# Mutating a minibinder against a Fusobacterium cyclophilin-like domain

The starting design was a 67-residue minibinder that laid two helices across strands and loops of its target, a cyclophilin-like domain-containing protein from Fusobacterium. Nothing was measured at the bench; all structures and binding changes here were computed.

Target sequence: MNLEKMFRKIYIILFSSFHFICKAVDIEESNMRIIEVIIKNEHYKVELEDNKSADIFLERLPLKIKVKELNGNEKYGIISKKIPSDRSYSGNIEVGDLMLYGDDCIVLFYKRFYTPYSYTKLGRVVEKDRLQKNISEADHNLEIIFTK

Starting binder: EEELTEEEIERRERKFVRMLNREKRLIAKFGGDQDKALAIAAILQALNDEAEDDEDLDAIDAFLDAL

Modelled complex:
Amino acid sequence: MNLEKMFRKIYIILFSSFHFICKAVDIEESNMRIIEVIIKNEHYKVELEDNKSADIFLERLPLKIKVKELNGNEKYGIISKKIPSDRSYSGNIEVGDLMLYGDDCIVLFYKRFYTPYSYTKLGRVVEKDRLQKNISEADHNLEIIFTK
Amino acid sequence: EEELTEEEIERRERKFVRMLNREKRLIAKFGGDQDKALAIAAILQALNDEAEDDEDLDAIDAFLDAL
Repeated sequence: MNLEKMFRKIYIILFSSFHFICKAVDIEESNMRIIEVIIKNEHYKVELEDNKSADIFLERLPLKIKVKELNGNEKYGIISKKIPSDRSYSGNIEVGDLMLYGDDCIVLFYKRFYTPYSYTKLGRVVEKDRLQKNISEADHNLEIIFTK
Repeated sequence: EEELTEEEIERRERKFVRMLNREKRLIAKFGGDQDKALAIAAILQALNDEAEDDEDLDAIDAFLDAL
């Protein structure tokens, strides 16, 4: 029976788990900004990205945007007051991704797909399944409201 | 803030719609070659940023067609 060897393994596992837990807790405390979007009278949480474009977007809330349907993938709307862009490659669009294209077009994606295009990420809708069930390709013209 | 005319909104919407339709064509044409698709995407987005009218947008579409 190798009791000493067993205790060393247990200690290493516990020590590693403790460090991982501490790091995860620190990250969560430092990085969450949550706003709401209202779509068809339903309220959704949006986690904002940590970047300057999202900072400017946040400063302008509440913001009402008339959006249109495109391609069965996204709703898009032009904003009158430009937001500086900082495009980055994302690879995969996820359900609920909230993007800025150029400096004047807000895009809410409700389908997952691959794209080689770069967007400025503003944030992401948290309740992905509820969003996907409520929003439809048949919704050709909506007003959506972003609010703190 | 300033209010956009309906014509200006429609012009910006048209430019964006044409950009996204190019995205679909790019994926269909080059989706099997990620490095090439990324390079072409960067070019298309840069050209779209500088486009001022429908003639410029037509030229971008012709460029993609020729690839």

On the binder's first helix, Phe16, Val17 and Leu20 covered a target patch that included Leu70, Tyr76, Tyr101 and Val107, while Arg12 and Glu13 formed salt bridges with target Asp104 and Lys68. Farther along, binder Glu23 met the target loop running from Tyr114 to Tyr119. The second helix also leaned on that loop and reached target Arg87 and Tyr89.

## Mutant 1: R12K/E13Q

The R12K/E13Q mutant was predicted to bind more strongly than the starting design. Binder Lys12 kept the salt bridge to target Asp104 without arginine's close approach to target Lys82, which may have eased repulsion between positive charges. Binder Gln13 hydrogen-bonded to target Lys68 in place of the old salt bridge. Neither mutation could be credited alone, and both were carried forward.

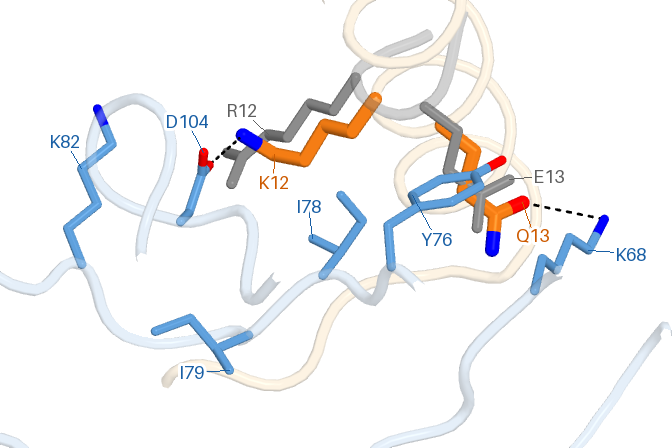
R12K and E13Q near target Lys68, Lys82 and Asp104, with old side chains gray, new ones orange and target residues blue. Here and below, any dashes link polar atoms that lie close in one sampled model; the text goes by what most predictions agree on, which may be fewer bonds.

## Mutant 2: L20Y

As modelled, the binder bearing L20Y engaged the target less tightly than the best design so far. Binder Leu20 had rested against target Leu70, Tyr101 and Tyr119. Tyrosine kept Leu70 but otherwise turned to target Asn71, Asn73 and Glu74, hydrogen-bonding to Asn73. The ring may have been too bulky for leucine's spot, so leucine stayed.

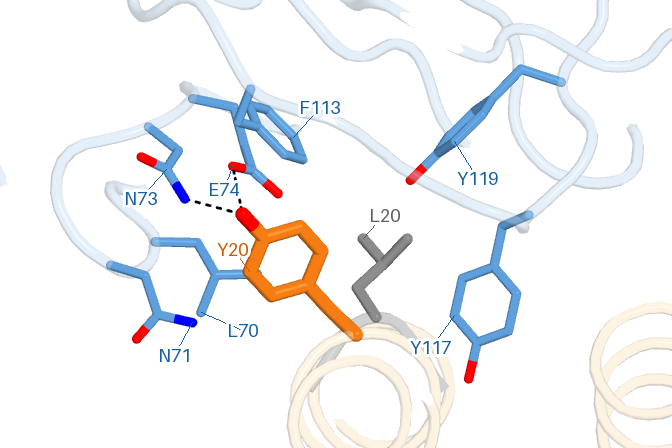
L20Y beside target Leu70, Asn71, Asn73 and Glu74.

## Mutant 3: N21Q/E23M/Q45D

With N21Q/E23M/Q45D, affinity was predicted to fall steeply. Binder Gln21 lost asparagine's hydrogen bond to target Asn71. Binder Met23 touched target Pro116 but could not replace glutamate's hydrogen bonds to Thr115 and Tyr119. Binder Asp45 gained a salt bridge to target Arg87 while giving up a hydrogen bond to the Ser118 backbone. The lost polar contacts plausibly added up, and the set was dropped.

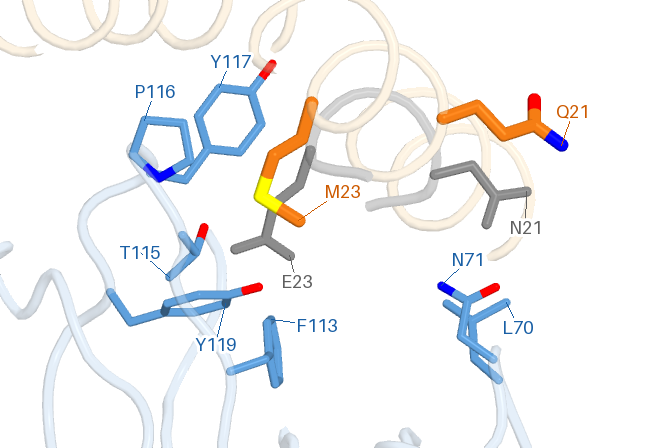
N21Q and E23M with target Asn71, Thr115, Pro116 and Tyr119.

## Mutant 4: F16L/L20T/I27F

Under F16L/L20T/I27F, computed affinity moved sharply downward. Binder Leu16 kept target Tyr101 but exchanged Ile78, Asp104 and Cys105 for Leu70 and Tyr76. Binder Thr20 left target Tyr101 and Tyr119 and hydrogen-bonded to Asn71. With Phe27 nearby, binder Glu23 lost its hydrogen bond to target Thr115. Either the smaller side chains or the disturbed loop contact could have been responsible, and none of the mutations was kept.

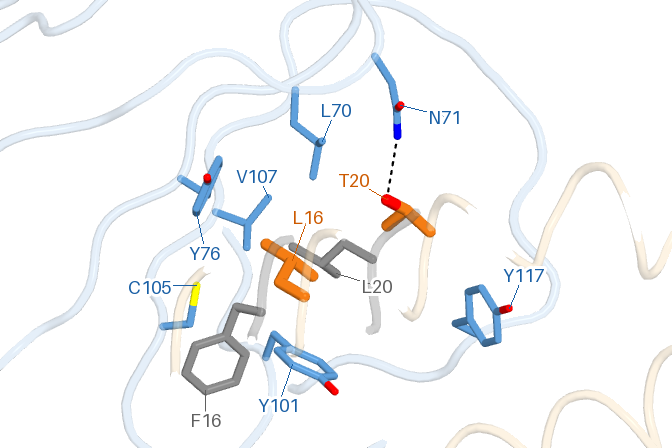
F16L and L20T against target Leu70, Asn71, Tyr76 and Tyr101.

## Mutant 5: L4T

The L4T mutant was expected to bind about as tightly as the best design so far. Leu4, in the binder's opening loop, had touched target Ser80, whereas threonine found no lasting partner. That peripheral contact apparently mattered little. Leu4 was retained.

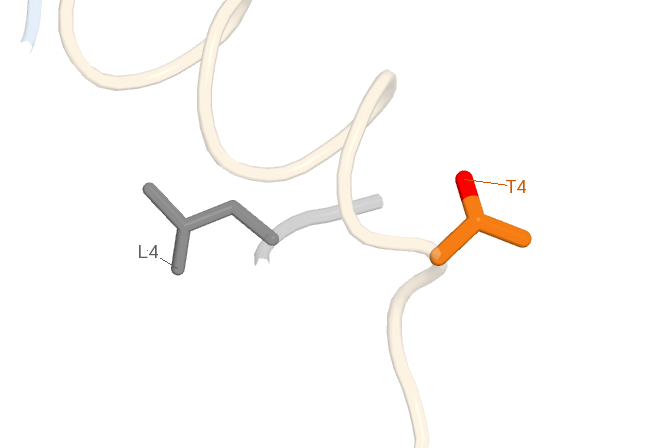
L4T, with the old binder overlaid on the new pose and no target residue near enough to draw.

## Mutant 6: F16Y

The F16Y mutant was predicted to bind more strongly. Binder Phe16 had contacted target Ile78, Tyr101, Asp104 and Cys105. Tyrosine settled among target Leu70, Glu74, Tyr76, Tyr101, Cys105 and Val107, hydrogen-bonding to Glu74 and Tyr119. This largely hydrophobic site also offered polar partners, which likely suited a ring tipped with a hydroxyl. F16Y was carried forward.

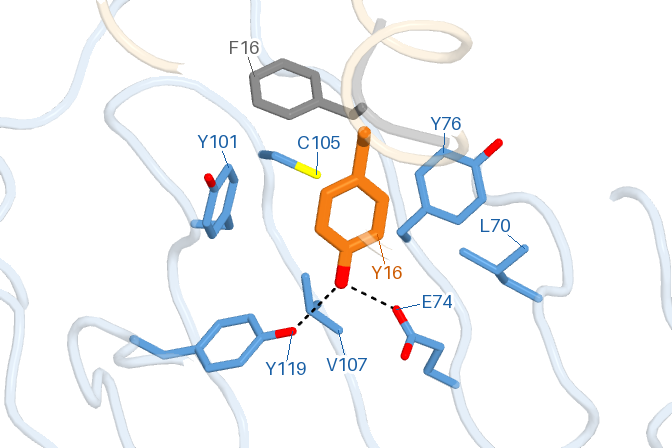
F16Y among target Leu70, Glu74, Tyr76, Tyr101 and Tyr119.

## Mutant 7: E1A/L20S/L44F

The binder bearing E1A/L20S/L44F was modelled as holding the target less tightly. Binder Ser20 kept target Leu70 and hydrogen-bonded to Asn71, but lost leucine's contact with Tyr117. Binder position 1 remained uninvolved, and Phe44 lost the faint contact Leu44 had with target Tyr117. Thinner packing at position 20 was a possible cause, though it was not isolated. The set was discarded.

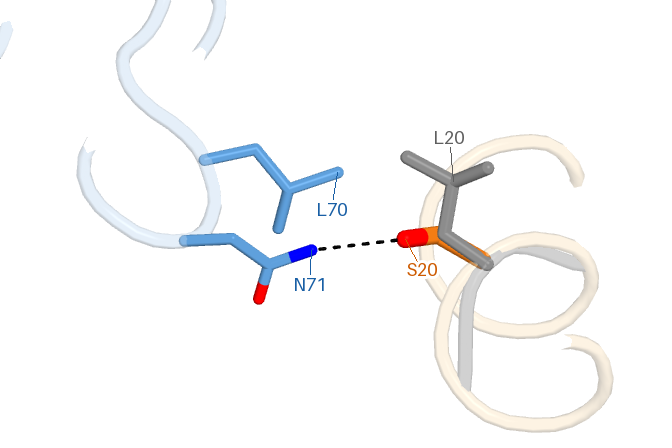
L20S near target Leu70 and Asn71, with the old binder overlaid on the new pose.

## Mutant 8: L20I

With L20I, affinity was predicted to hold roughly steady. Isoleucine, similar to leucine in size and hydrophobicity, touched the same target residues, Leu70 and Tyr117. Binder Tyr16 lost its hydrogen bond to target Tyr119 at no evident net cost. Leu20 stayed.

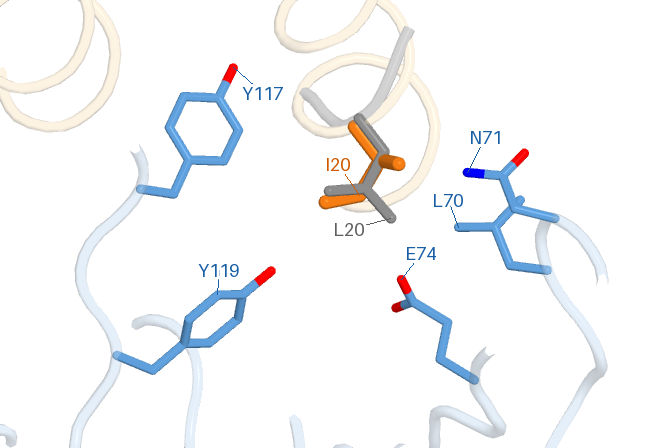
L20I with target Leu70, Tyr117 and Tyr119.

## Mutant 9: Q13E

Under Q13E, computed affinity hardly moved. Restoring the binder's glutamate recovered the salt bridge to target Lys68 and contact with Ile78, yet brought no clear advantage. This hinted that R12K had mattered more in the first mutant, although the background now included Tyr16. Gln13 was kept.

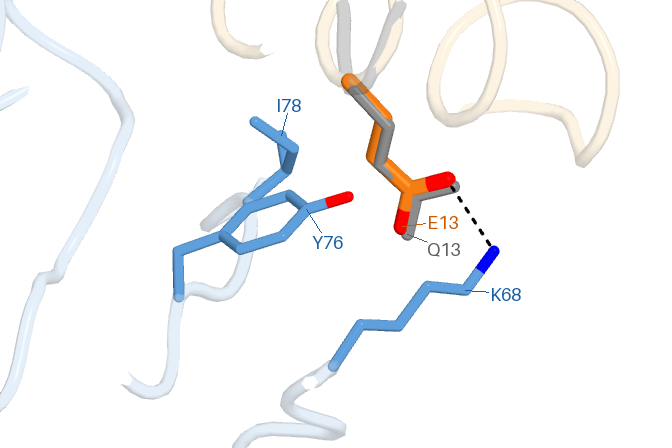
Q13E beside target Lys68, Tyr76 and Ile78.

## Mutant 10: K12A/L38V/Q45F

The K12A/L38V/Q45F mutant was expected to bind far more weakly than the best design so far. Binder Ala12 lost the salt bridge to target Asp104. Binder Phe45 still lay against target Tyr101 and Tyr117, but its ring could not make glutamine's hydrogen bond to the Ser118 backbone. Binder Val38 kept leucine's partners, so the polar losses were the likelier explanation. Nothing was carried forward.

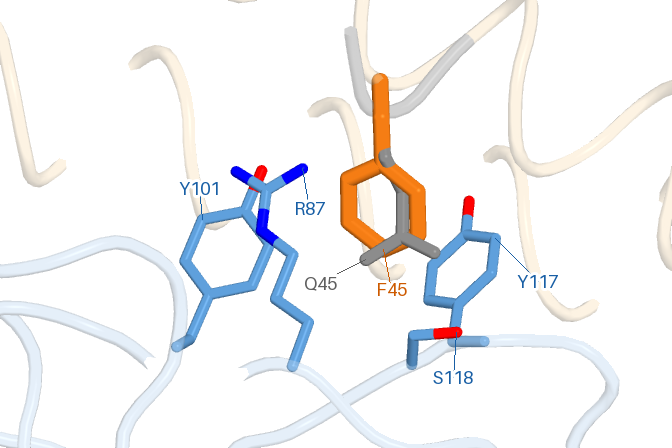
Q45F among target Arg87, Tyr101, Tyr117 and Ser118.

## Mutant 11: L20Q

The L20Q mutant was predicted to bind about as strongly as the best design so far. Binder Gln20 kept target Leu70, lost Tyr117 and hydrogen-bonded to Tyr119, while binder Tyr16 let go of that same partner. A medium-sized polar side chain therefore seemed acceptable here, but Leu20 remained.

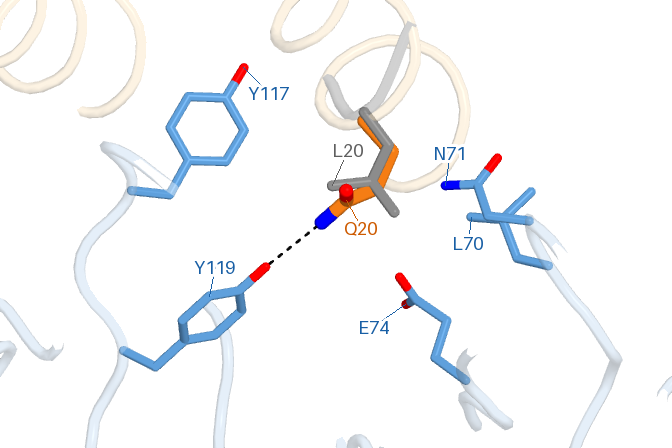
L20Q near target Leu70, Tyr117 and Tyr119.

## Mutant 12: K12L/E23G/D49E

As modelled, the binder bearing K12L/E23G/D49E engaged the target much less tightly. Binder Leu12 touched target Asp104 but had no charge to pair with it. Binder Gly23 kept only a backbone hydrogen bond with target Tyr117, losing the Thr115 bond and the packing against the loop; glycine also tends to destabilize helices. Binder Glu49 preserved the salt bridge to target Arg87, leaving the other two mutations as the main suspects. All three were dropped.

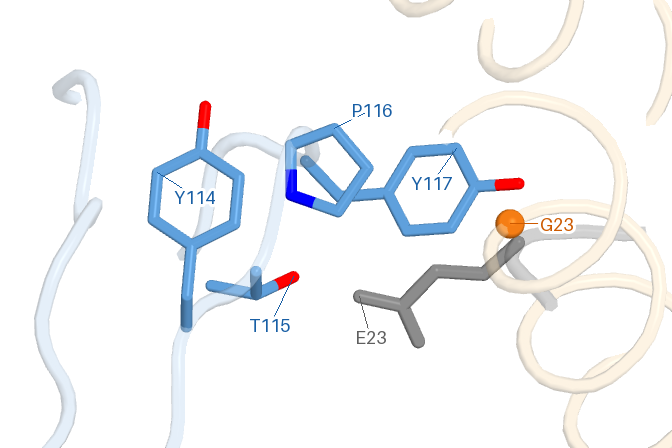
E23G beside target Tyr114, Thr115, Pro116 and Tyr117.

## Mutant 13: L4T/Y16Q

With L4T/Y16Q, affinity was predicted to fall a long way. Binder Gln16 touched target Tyr101 and hydrogen-bonded to Asp104, but the rest of tyrosine's contacts vanished and the binder shifted on the target. Binder Thr4 again lost target Ser80. Because L4T alone had been neutral earlier, removing the ring was probably the cause. Neither mutation was kept.

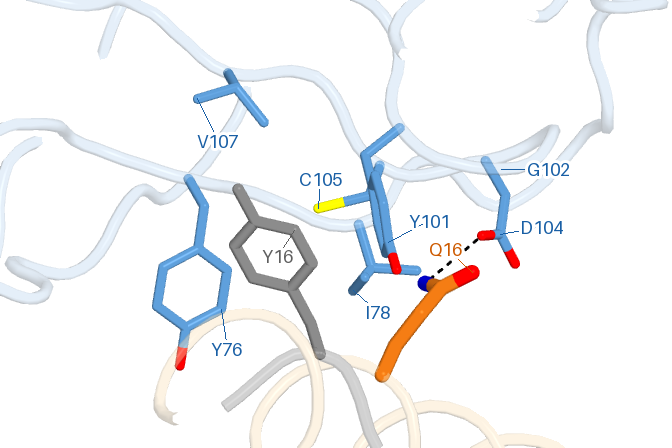
Y16Q with target Tyr76, Tyr101, Asp104 and Cys105.

## Mutant 14: T5S/M19S/A37L

Under T5S/M19S/A37L, computed affinity moved upward. Binder Met19 had leaned on target Tyr101 and Tyr117, and serine added hydrogen bonds to both. Binder Ala37 had only grazed target Pro116, whereas leucine reached firmly onto it and Tyr114. Binder position 5 had no stable contact before or after. The new hydrogen bonds, the fuller packing or both may have helped, and the triple mutant became the best design so far.

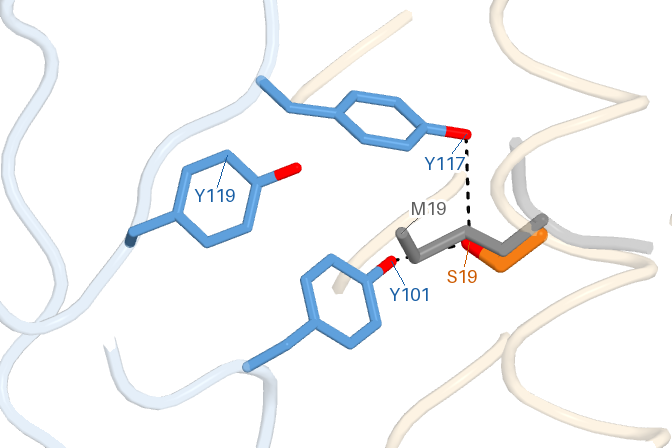
M19S beside target Tyr101, Tyr117 and Tyr119.

## Mutant 15: E23T

The E23T mutant was expected to bind far more weakly. Binder Thr23 still touched target Pro116 and Tyr117, but lost the hydrogen bond to Thr115 and the backbone hydrogen bond with Tyr117. Neighboring binder Lys24 also released target Asn71. As a single mutation, this was the clearest sign that glutamate's reach and hydrogen bonding mattered. Glu23 stayed.

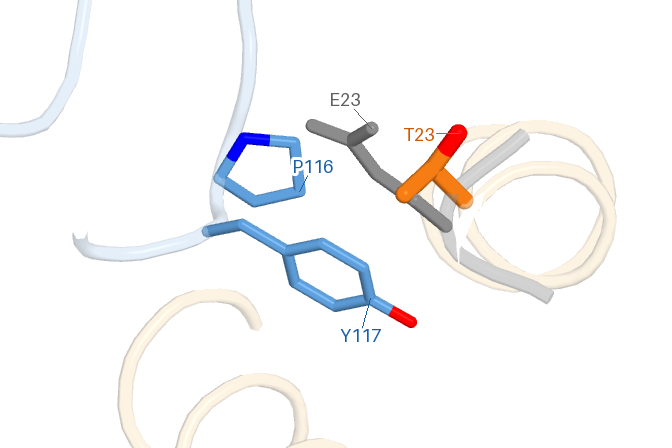
E23T near target Pro116 and Tyr117, with the old binder overlaid on the new pose.

## Mutant 16: L38A/Q45D

The L38A/Q45D mutant was predicted to bind much less strongly. Binder Ala38 no longer reached target Tyr89 or Pro116. Binder Asp45 looked well connected, keeping the hydrogen bond to the target's Ser118 backbone and adding one to Tyr101 and a salt bridge to Arg87. Losing leucine's hydrophobic cover was the simpler explanation, but Q45D had also appeared in an earlier large decline and could not be cleared. Both were rejected.

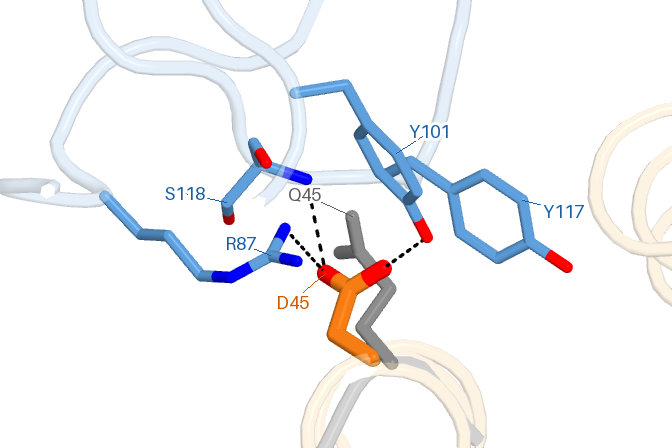
Q45D among target Arg87, Tyr101, Tyr117 and Ser118.

## Mutant 17: K12N/V17L/E23D

The binder bearing K12N/V17L/E23D was modelled as gripping the target far less tightly. Binder Asn12 reduced the salt bridge with target Asp104 to a hydrogen bond, and binder Leu17 lost target Leu70. Binder Tyr16 also moved from target Leu70 and Glu74 toward Ile78 and Asp104. Binder Asp23 kept glutamate's contacts, so they revealed no cost of the shorter chain. The blame could not be divided, and the set was dropped.

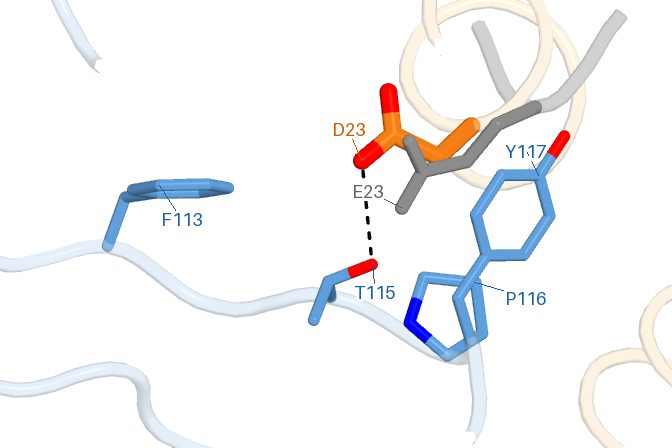
E23D with target Phe113, Thr115, Pro116 and Tyr117.

## Mutant 18: Q13E/Y16V

With Q13E/Y16V, affinity was predicted to fall. Binder Val16 reached only target Tyr101 and Cys105, giving up the wider packing and the hydrogen bond to Glu74. Binder Glu13 regained its salt bridge to target Lys68. Since Q13E alone had been neutral, the small valine was the likely cause. Neither mutation was adopted.

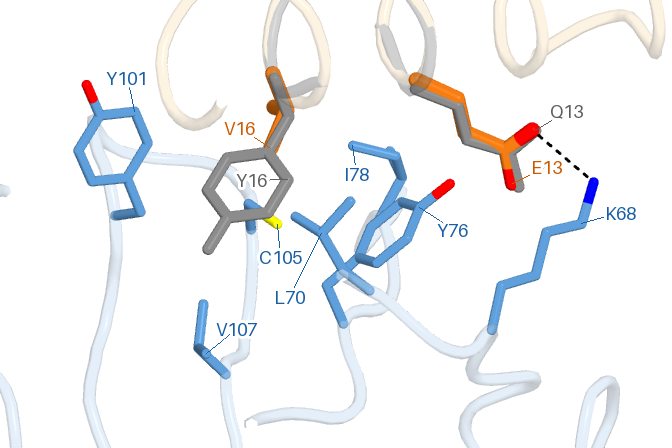
Q13E and Y16V with target Lys68, Tyr76, Tyr101 and Cys105.

## The final design and what the target wants

The best design overall was mutant 14, which carried T5S/R12K/E13Q/F16Y/M19S/A37L relative to the start. It was predicted to bind far more strongly than the starting design, with a confidently modelled interface.

Final binder: EEELSEEEIERKQRKYVRSLNREKRLIAKFGGDQDKLLAIAAILQALNDEAEDDEDLDAIDAFLDAL

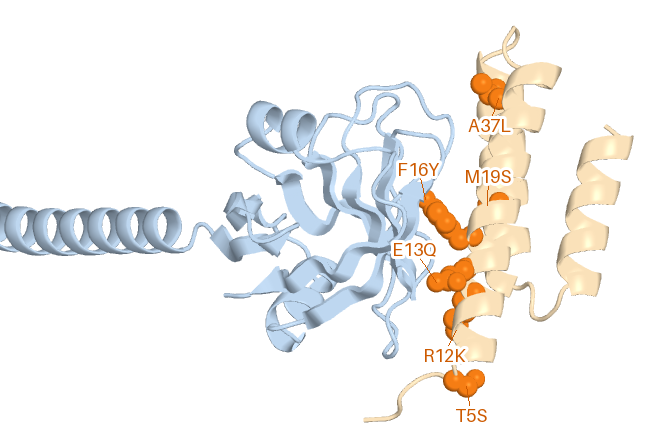
The final complex, with the target pale blue, the binder pale orange and side chains that differ from the start as orange spheres.

On the binder's first helix, the predictions most clearly favored tyrosine at 16, covering the patch around target Tyr76 and Tyr101 while bonding to Glu74, and glutamate at 23, holding target Thr115 and Tyr117. Evidence from combined mutations also favored lysine at 12 opposite target Asp104 and serine at 19 beside the target's tyrosines. On the second helix, similarly indirect evidence supported leucines at 37 and 38 around target Pro116 and glutamine at 45 on the target's Ser118 backbone.

Binder positions 4 and 13 tolerated the alternatives tried, and position 20 accepted medium-sized leucine, isoleucine or glutamine. The predictions argued against removing the ring at 16, replacing the glutamate at 23 or putting tyrosine at 20. Less certainly, they discouraged small polar residues at 20, losing the positive charge at 12, shrinking 38 and placing aspartate or phenylalanine at 45.